# Side-chain substitutions in a minibinder against an mRNA interferase

The target was an mRNA interferase from Actinomycetota, one of a class of RNA-cleaving bacterial toxins. Its binding site was a largely hydrophobic surface built from helices, strands, loops and the C-terminal tail.

Target sequence: MSRALRLASWQVWLVDFGQPIGHEQGGPRPAVVVGSATHCRFPIDMALVVPLTARDRGLDHHVRIDSPESGLDRPSWARTEEITAVSTQRFTRSTPLGTASATEIAKLGEWLREMVAFC

Starting binder, 85 residues: MSKPMREFLQFAVVMFGTVMPKKDAQRLAQVLGEIMQDPSISNERVVSIASKELGMSKHQEKMLRHYVKKMRAFLALLEEEERNS

The two are predicted to dock like this:
Amino acid sequence: MSRALRLASWQVWLVDFGQPIGHEQGGPRPAVVVGSATHCRFPIDMALVVPLTARDRGLDHHVRIDSPESGLDRPSWARTEEITAVSTQRFTRSTPLGTASATEIAKLGEWLREMVAFC
Amino acid sequence: MSKPMREFLQFAVVMFGTVMPKKDAQRLAQVLGEIMQDPSISNERVVSIASKELGMSKHQEKMLRHYVKKMRAFLALLEEEERNS
Repeated sequence: MSRALRLASWQVWLVDFGQPIGHEQGGPRPAVVVGSATHCRFPIDMALVVPLTARDRGLDHHVRIDSPESGLDRPSWARTEEITAVSTQRFTRSTPLGTASATEIAKLGEWLREMVAFC
Repeated sequence: MSKPMREFLQFAVVMFGTVMPKKDAQRLAQVLGEIMQDPSISNERVVSIASKELGMSKHQEKMLRHYVKKMRAFLALLEEEERNS
């Protein structure tokens, strides 16, 4: 029986993305839920997330997340081009670490519109 | 197209991008947006048309069938909620 998670847009969760590839860090990594409120209600057992990394590559589309309300213990960068869909079973906790700030959300939204375009 | 449908097609781009090149996932979402405007087209016809258009594998087709079924059911639920609010 799967855990009942209450997902909401822009929450920061600890997510197990599986085996590291190359020189990637192992273990669960933080990620931002970027699905709309409607998506968060969609009963497909999947969430849209953008993974976070503590490594700053200096790229404009890697959005800095450093607000206290995010629940992160260090500045992190959301790699918007790495937006992906993951099973909600990969969420390693029953509650989020926090939620991105309004300023961080605005920047994420600007870049994410480019990453999911289909017209 | 309705805002919820557009959002679900954007979700499809990301989800199918895990199993096909991003350009193919984008084309899939575009094709779905064109055919699903007609609610009289059955879920199986939607899947068949899209699968033939993109040359989808059996695995991708199964994934699409599951997605289309869930998406249309949820869109119907959202419409019912709006009428009852």

Binder helix 1 lay across the site, touching target residues within Ser36–Leu48, Ile83–Ala85 and the tail. Helix 2 met the tail around target Phe118, and helix 4 covered target Arg41–Ile44. All structures and binding outcomes here were computed, not measured in an assay.

## 1. Positions 6 and 18

Our model suggested that phenylalanine in place of Arg6, with asparagine in place of Thr18, greatly enhanced recognition of the target. Both sat in binder helix 1. Phe6 lay against target Phe118 as the arginine had, now pairing two aromatic rings. Thr18 had only grazed target Thr84 and Ala85, whereas the longer asparagine hydrogen-bonded to the former and to the backbone of the latter.

Elsewhere, binder Phe11 reached target Met46, binder Met15 met target Ile44, and binder Gln30 bonded to the backbone of target Phe118. Either substitution could have driven the gain, and both were carried forward.

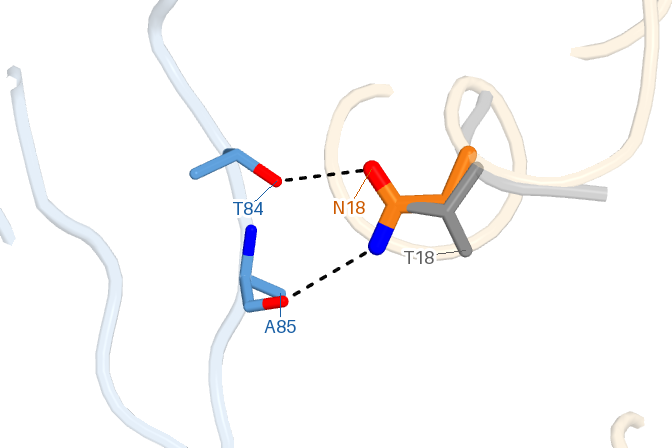
Asparagine (orange) in place of Thr18 (gray), with target Thr84 and Ala85 (blue). Each close-up shows one of several predicted models, with close polar atoms joined by dashes; the text counts only contacts that most of the models share.

## 2. Positions 6 and 29

The variant with histidine in place of Phe6 and glycine in place of Ala29 was predicted to engage the target far less strongly than the best design so far. His6 still touched target Phe118, but Gly29 hardly did, and binder Glu7 and Lys22 lost hydrogen bonds to target Thr38 and Met115. A more polar ring and a missing methyl probably enclosed the target's phenylalanine less well, and glycine may have loosened helix 2.

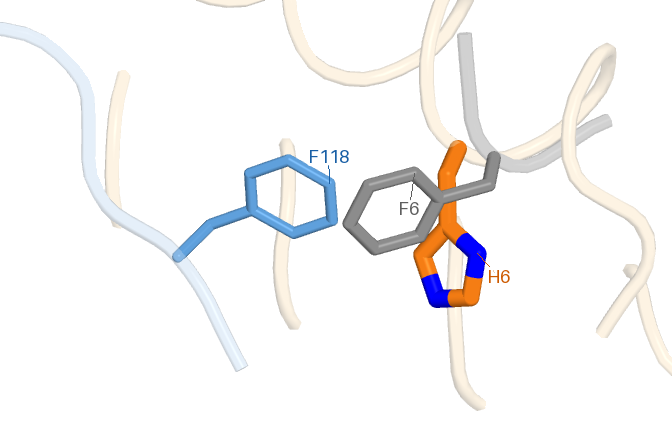
Histidine in place of Phe6, with target Phe118.

## 3. Positions 7 and 67

Next came aspartate in place of Glu7 and arginine in place of Tyr67. Predicted binding fell sharply, and the binder could not be placed reliably. Glu7 had hydrogen-bonded to target Ser36 and Thr38, which a shorter acid might not reach. Tyr67, in helix 4, had covered target Phe42 and Ile44, unlikely partners for a charged group.

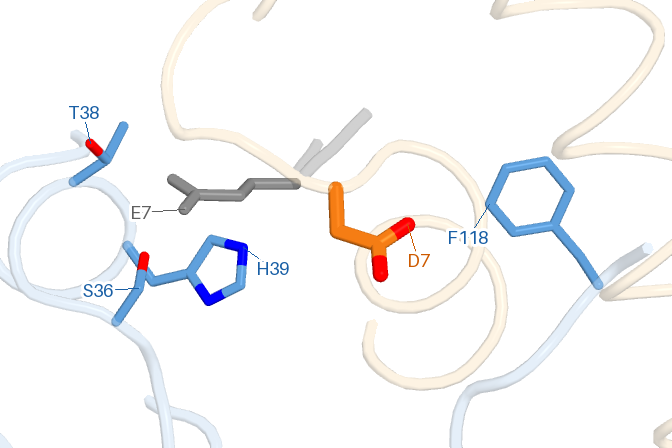
Aspartate in place of Glu7, overlaid on the earlier pose, with target Ser36, Thr38 and His39.

## 4. Positions 8 and 74

With arginine in place of Phe8 and isoleucine in place of Phe74, the binder was computed to hold the target far more loosely. The two rings had approached target Phe42 from helices 1 and 4, with Phe74 also touching target Arg41 and Pro43. No dependable structure emerged, but disruption of this aromatic cluster was a plausible cause.

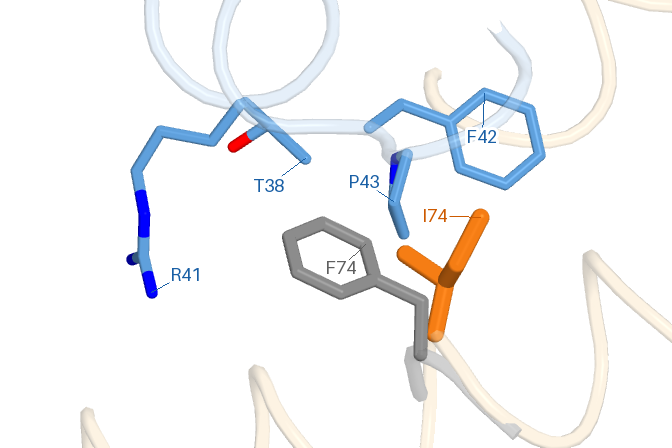
Isoleucine in place of Phe74, overlaid on the earlier pose, with target Arg41, Phe42 and Pro43.

## 5. Positions 13 and 26

Lysine in place of Val13 and phenylalanine in place of Gln26 were expected to leave the binder less able to bind. Val13 had rested on target Phe118, whereas lysine merely brushed target Cys119. Phe26 touched both of these tail residues but could not make the glutamine's hydrogen bond to the backbone of target Ala117. Binder Phe6 also came away from target Phe118, so the new ring apparently did not repay the losses.

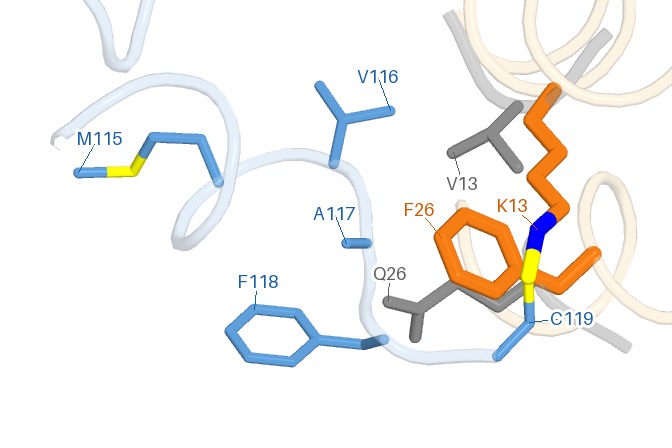
Phenylalanine in place of Gln26 and lysine in place of Val13, with target Ala117, Phe118 and Cys119.

## 6. Positions 10 and 30

Our model suggested that glutamate in place of Gln10 and arginine in place of Gln30 enhanced recognition. Like the glutamines before them, Glu10 lay against target Val116 and Phe118, while Arg30 touched target Phe118 and bonded to its backbone. The contacts therefore did not explain the gain. The opposite charges might have steadied helices 1 and 2, or arginine might have suited the target's nearby C-terminus. Both substitutions joined the best design so far.

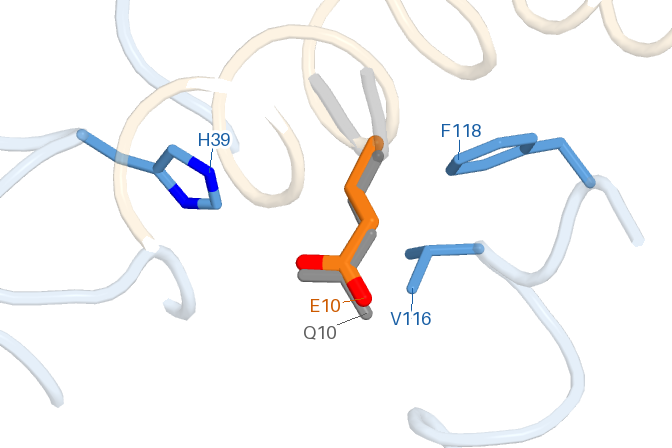
Glutamate in place of Gln10, with target His39, Val116 and Phe118.

## 7. Positions 18 and 74

The variant carrying histidine in place of Asn18 and serine in place of Phe74 had far weaker predicted binding than the best design so far. Its position on the target was uncertain. Histidine may have failed to reproduce the amide's bonds to target Thr84 and Ala85, while serine offered little surface to cover target Arg41, Phe42 and Pro43.

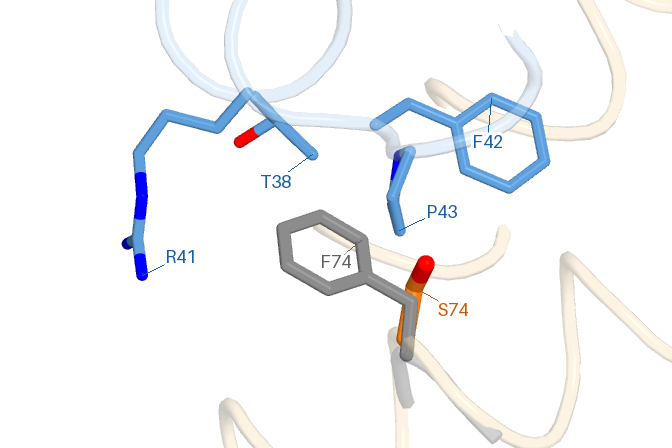
Serine in place of Phe74, overlaid on the earlier pose, with target Arg41, Phe42 and Pro43.

## 8. Positions 8 and 70

Here the binder had leucine in place of Phe8 and methionine in place of Lys70. Computed binding was greatly diminished, with no trustworthy arrangement of the complex. Phe8 had touched target Thr38 and Phe42, and Lys70 had lain along target Phe42 and Ile44. Both replacements were hydrophobic, so a greasy side chain seemed insufficient in at least one position.

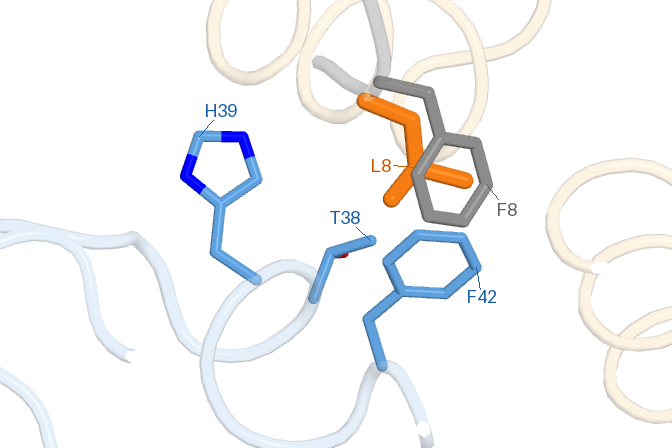
Leucine in place of Phe8, with target Thr38, His39 and Phe42.

## 9. Positions 18 and 70

As for tyrosine in place of Asn18 with leucine in place of Lys70, the prediction was much looser binding. The new contacts could not be established. Tyrosine may have been too bulky where asparagine had bonded to target Thr84 and Ala85, and branched leucine may have fitted target Phe42 and Ile44 less well than flexible lysine.

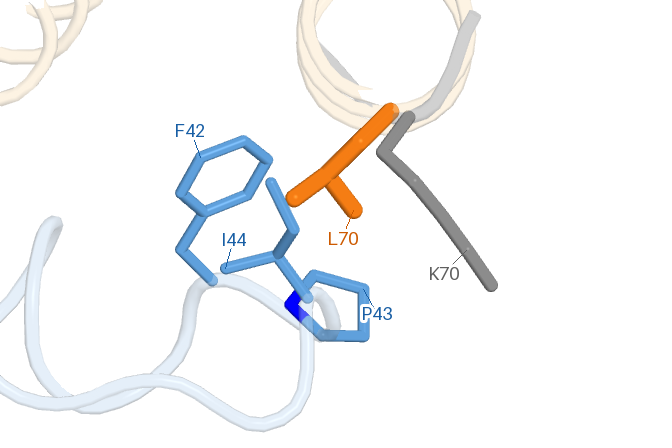
Leucine in place of Lys70, overlaid on the earlier pose, with target Phe42, Pro43 and Ile44.

## 10. Positions 18 and 22

Tyrosine in place of Asn18, now with valine in place of Lys22, was expected to leave the binder far less able to bind. Lys22, in helix 2, had donated a hydrogen bond to the backbone of target Met115, which a valine side chain cannot do. With the asparagine also gone, two polar anchors were probably lost, though the geometry remained unresolved.

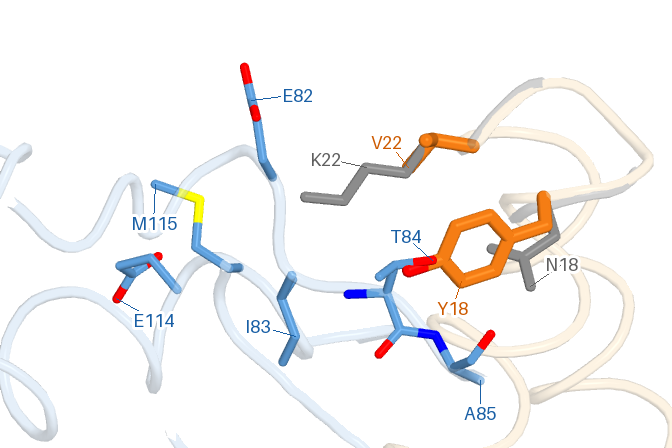
Tyrosine in place of Asn18 and valine in place of Lys22, overlaid on the earlier pose, with target Thr84, Ala85 and Met115.

## 11. Positions 8 and 66

Our model suggested that alanine in place of Phe8 and glutamate in place of His66 hindered recognition. Ala8 still touched target Phe42 but no longer reached target Thr38. Glu66 gave up the histidine's contact with target Ile44, plausibly because a carboxylate prefers water. Binder Met15 and Tyr67 also lost contact with target Ile44 and Phe42, respectively. The milder penalty hinted that the partner substitutions had contributed in variants 4 and 8.

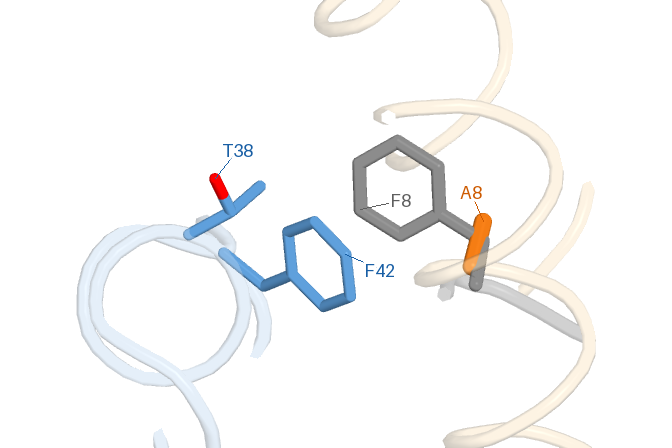
Alanine in place of Phe8, with target Thr38 and Phe42.

## 12. Positions 7 and 11

The variant with asparagine in place of Glu7 and tyrosine in place of Phe11 was predicted to engage far less strongly than the best design so far. No clear binding mode emerged. Phe11 had nestled among target His39, Phe42, Ile44, Met46 and Leu48, a mostly nonpolar pocket where a hydroxyl could be costly. The shorter asparagine may also have missed the bond to target Thr38.

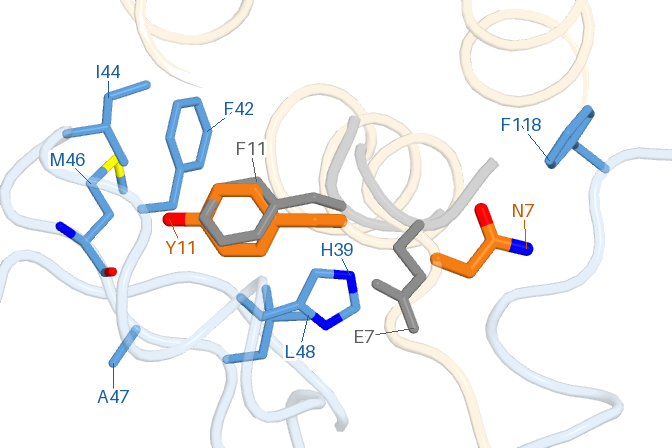
Tyrosine in place of Phe11 and asparagine in place of Glu7, overlaid on the earlier pose, with target His39, Phe42, Ile44, Met46 and Leu48.

## 13. Positions 14 and 30

This variant had isoleucine in place of Val14 and alanine in place of Arg30. Modelled binding dropped steeply. Ile14 kept the valine's neighbours, target Leu48, Ile83, Thr84, Ala85 and Val116, although its extra carbon might have crowded them. Ala30 lost the backbone bond to target Phe118 and scarcely reached that residue. This was the more visible change, but the two effects could not be separated.

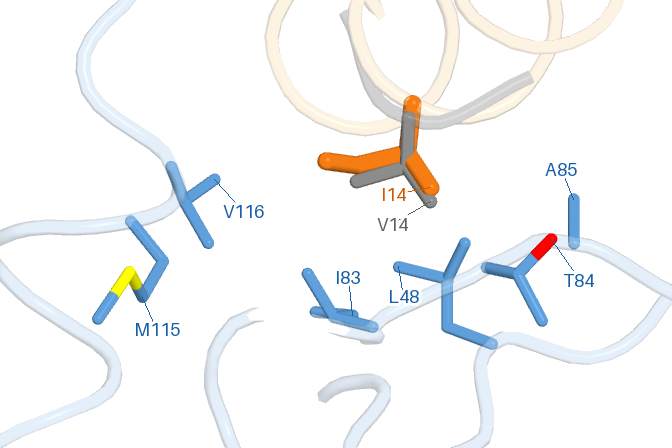
Isoleucine in place of Val14, with target Leu48, Ile83, Thr84, Ala85 and Val116.

## 14. Positions 7 and 11

With glutamine in place of Glu7 and methionine in place of Phe11, the binder was computed to bind far more loosely, in no well-defined orientation. Glutamine kept the length but not the charge of the side chain bonded to target Thr38. Flexible methionine probably filled the pocket between target Phe42 and Leu48 less well than a flat ring.

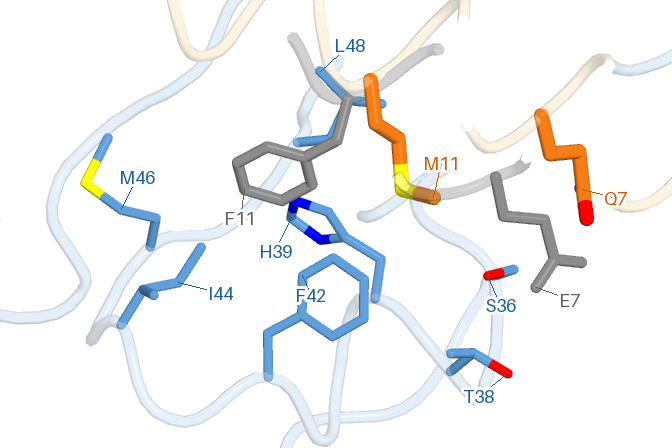
Methionine in place of Phe11 and glutamine in place of Glu7, with target Thr38, His39, Phe42 and Leu48.

## 15. Positions 10 and 81

Leucine in place of Glu10 and tyrosine in place of Glu81 were expected to weaken binding greatly, and the complex could not be modelled with confidence. Glu81, near the end of helix 4, had formed a salt bridge with target Arg41 that tyrosine could not replace. Leucine looked compatible with target Val116 and Phe118, but may have removed a useful charge.

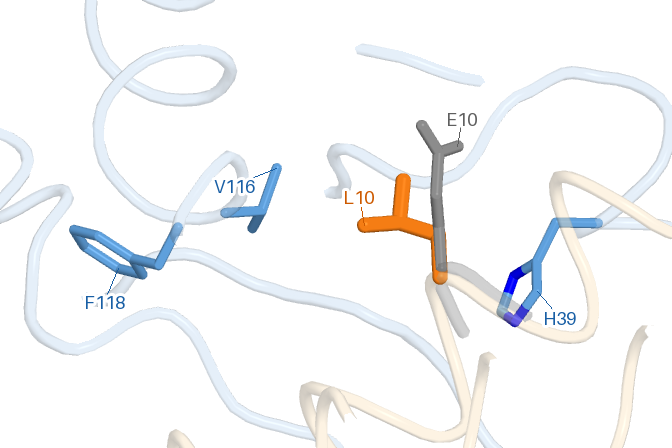
Leucine in place of Glu10, with target His39, Val116 and Phe118.

## 16. Positions 11 and 81

Our model suggested that valine in place of Phe11 and tryptophan in place of Glu81 severely hindered recognition. Only the old contacts could be trusted. Valine was probably too small for the pocket lined by target Ile44, Met46 and Leu48, and tryptophan offered no countercharge to target Arg41.

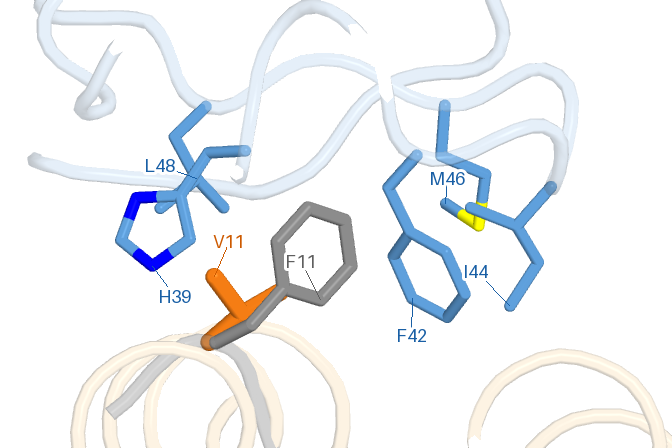
Valine in place of Phe11, overlaid on the earlier pose, with target Phe42, Ile44, Met46 and Leu48.

## 17. Positions 9 and 66

The variant with lysine in place of Leu9 and asparagine in place of His66 showed far weaker computed binding than the best design so far. Its placement was doubtful. Leu9 had rested against target Phe118 and His66 against target Ile44, so a charged side chain and a small amide were presumably poorer covers for these hydrophobic groups.

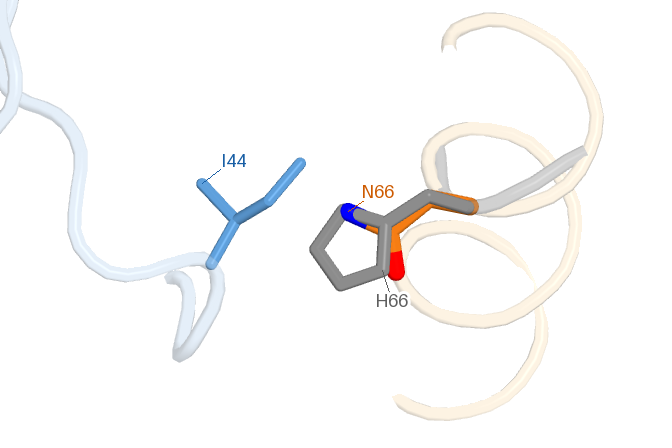
Asparagine in place of His66, overlaid on the earlier pose, with target Ile44.

## 18. Positions 22 and 74

Here the substitutions were leucine in place of Lys22 and glutamate in place of Phe74. Predicted binding was much reduced, and no convincing complex formed. Leucine lacked the amine that had bonded to target Met115. Glutamate might in principle have paired with target Arg41, but seemed ill suited to replace the ring against target Phe42 and Pro43.

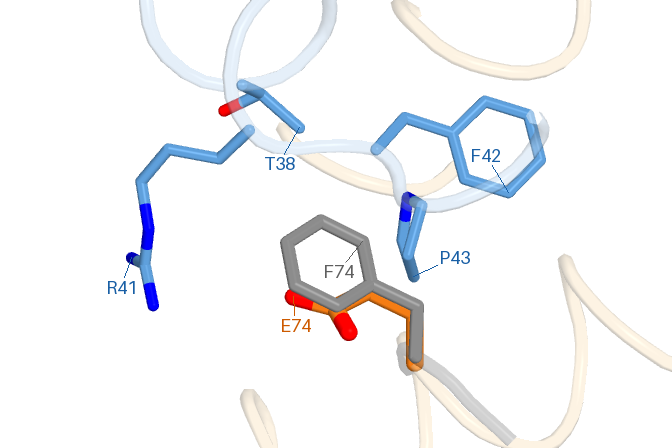
Glutamate in place of Phe74, overlaid on the earlier pose, with target Arg41, Phe42 and Pro43.

## What this target wanted from a binder

The best design overall was variant 6, carrying Phe6, Glu10, Asn18 and Arg30. It was predicted to bind far better than the start, through a confidently modelled interface.

Final sequence: MSKPMFEFLEFAVVMFGNVMPKKDAQRLARVLGEIMQDPSISNERVVSIASKELGMSKHQEKMLRHYVKKMRAFLALLEEEERNS

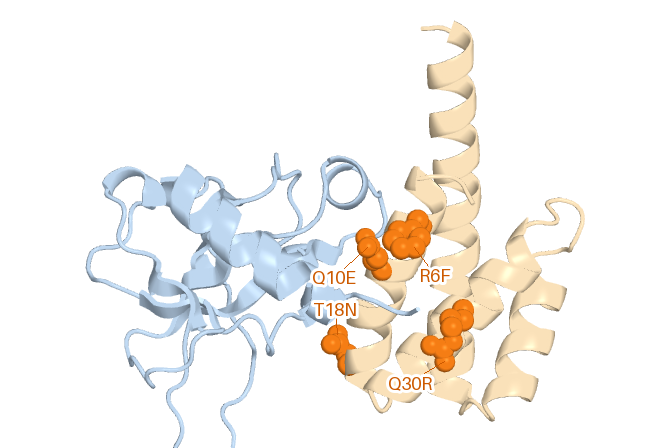
The final complex, with the target pale blue, the binder pale orange and side chains that differ from the start as orange spheres.

Because substitutions came in pairs, preferences at single positions remained inferences. The predictions favored a hydrophobic centre on binder helix 1, with phenylalanine at 11 and compact valine at 14, both against target Leu48. They favored enclosing target Phe118 with nonpolar binder Phe6, Leu9, Val13 and Ala29, alongside the charged Glu10 and Arg30. The target's Phe42–Ile44 loop was best covered by binder rings at 8, 66, 67 and 74 and the long chain of binder Lys70.

Around this core, the predictions favored polar side chains of suitable reach: binder Glu7 for target Thr38, binder Asn18 for target Thr84 and Ala85, binder Lys22, Gln26 and Arg30 for the target's C-terminal backbone, and binder Glu81 for target Arg41. They disfavored variants that shrank the aromatic groups, put polar groups into the hydrophobic contacts, or traded hydrogen bonds and the salt bridge for extra bulk.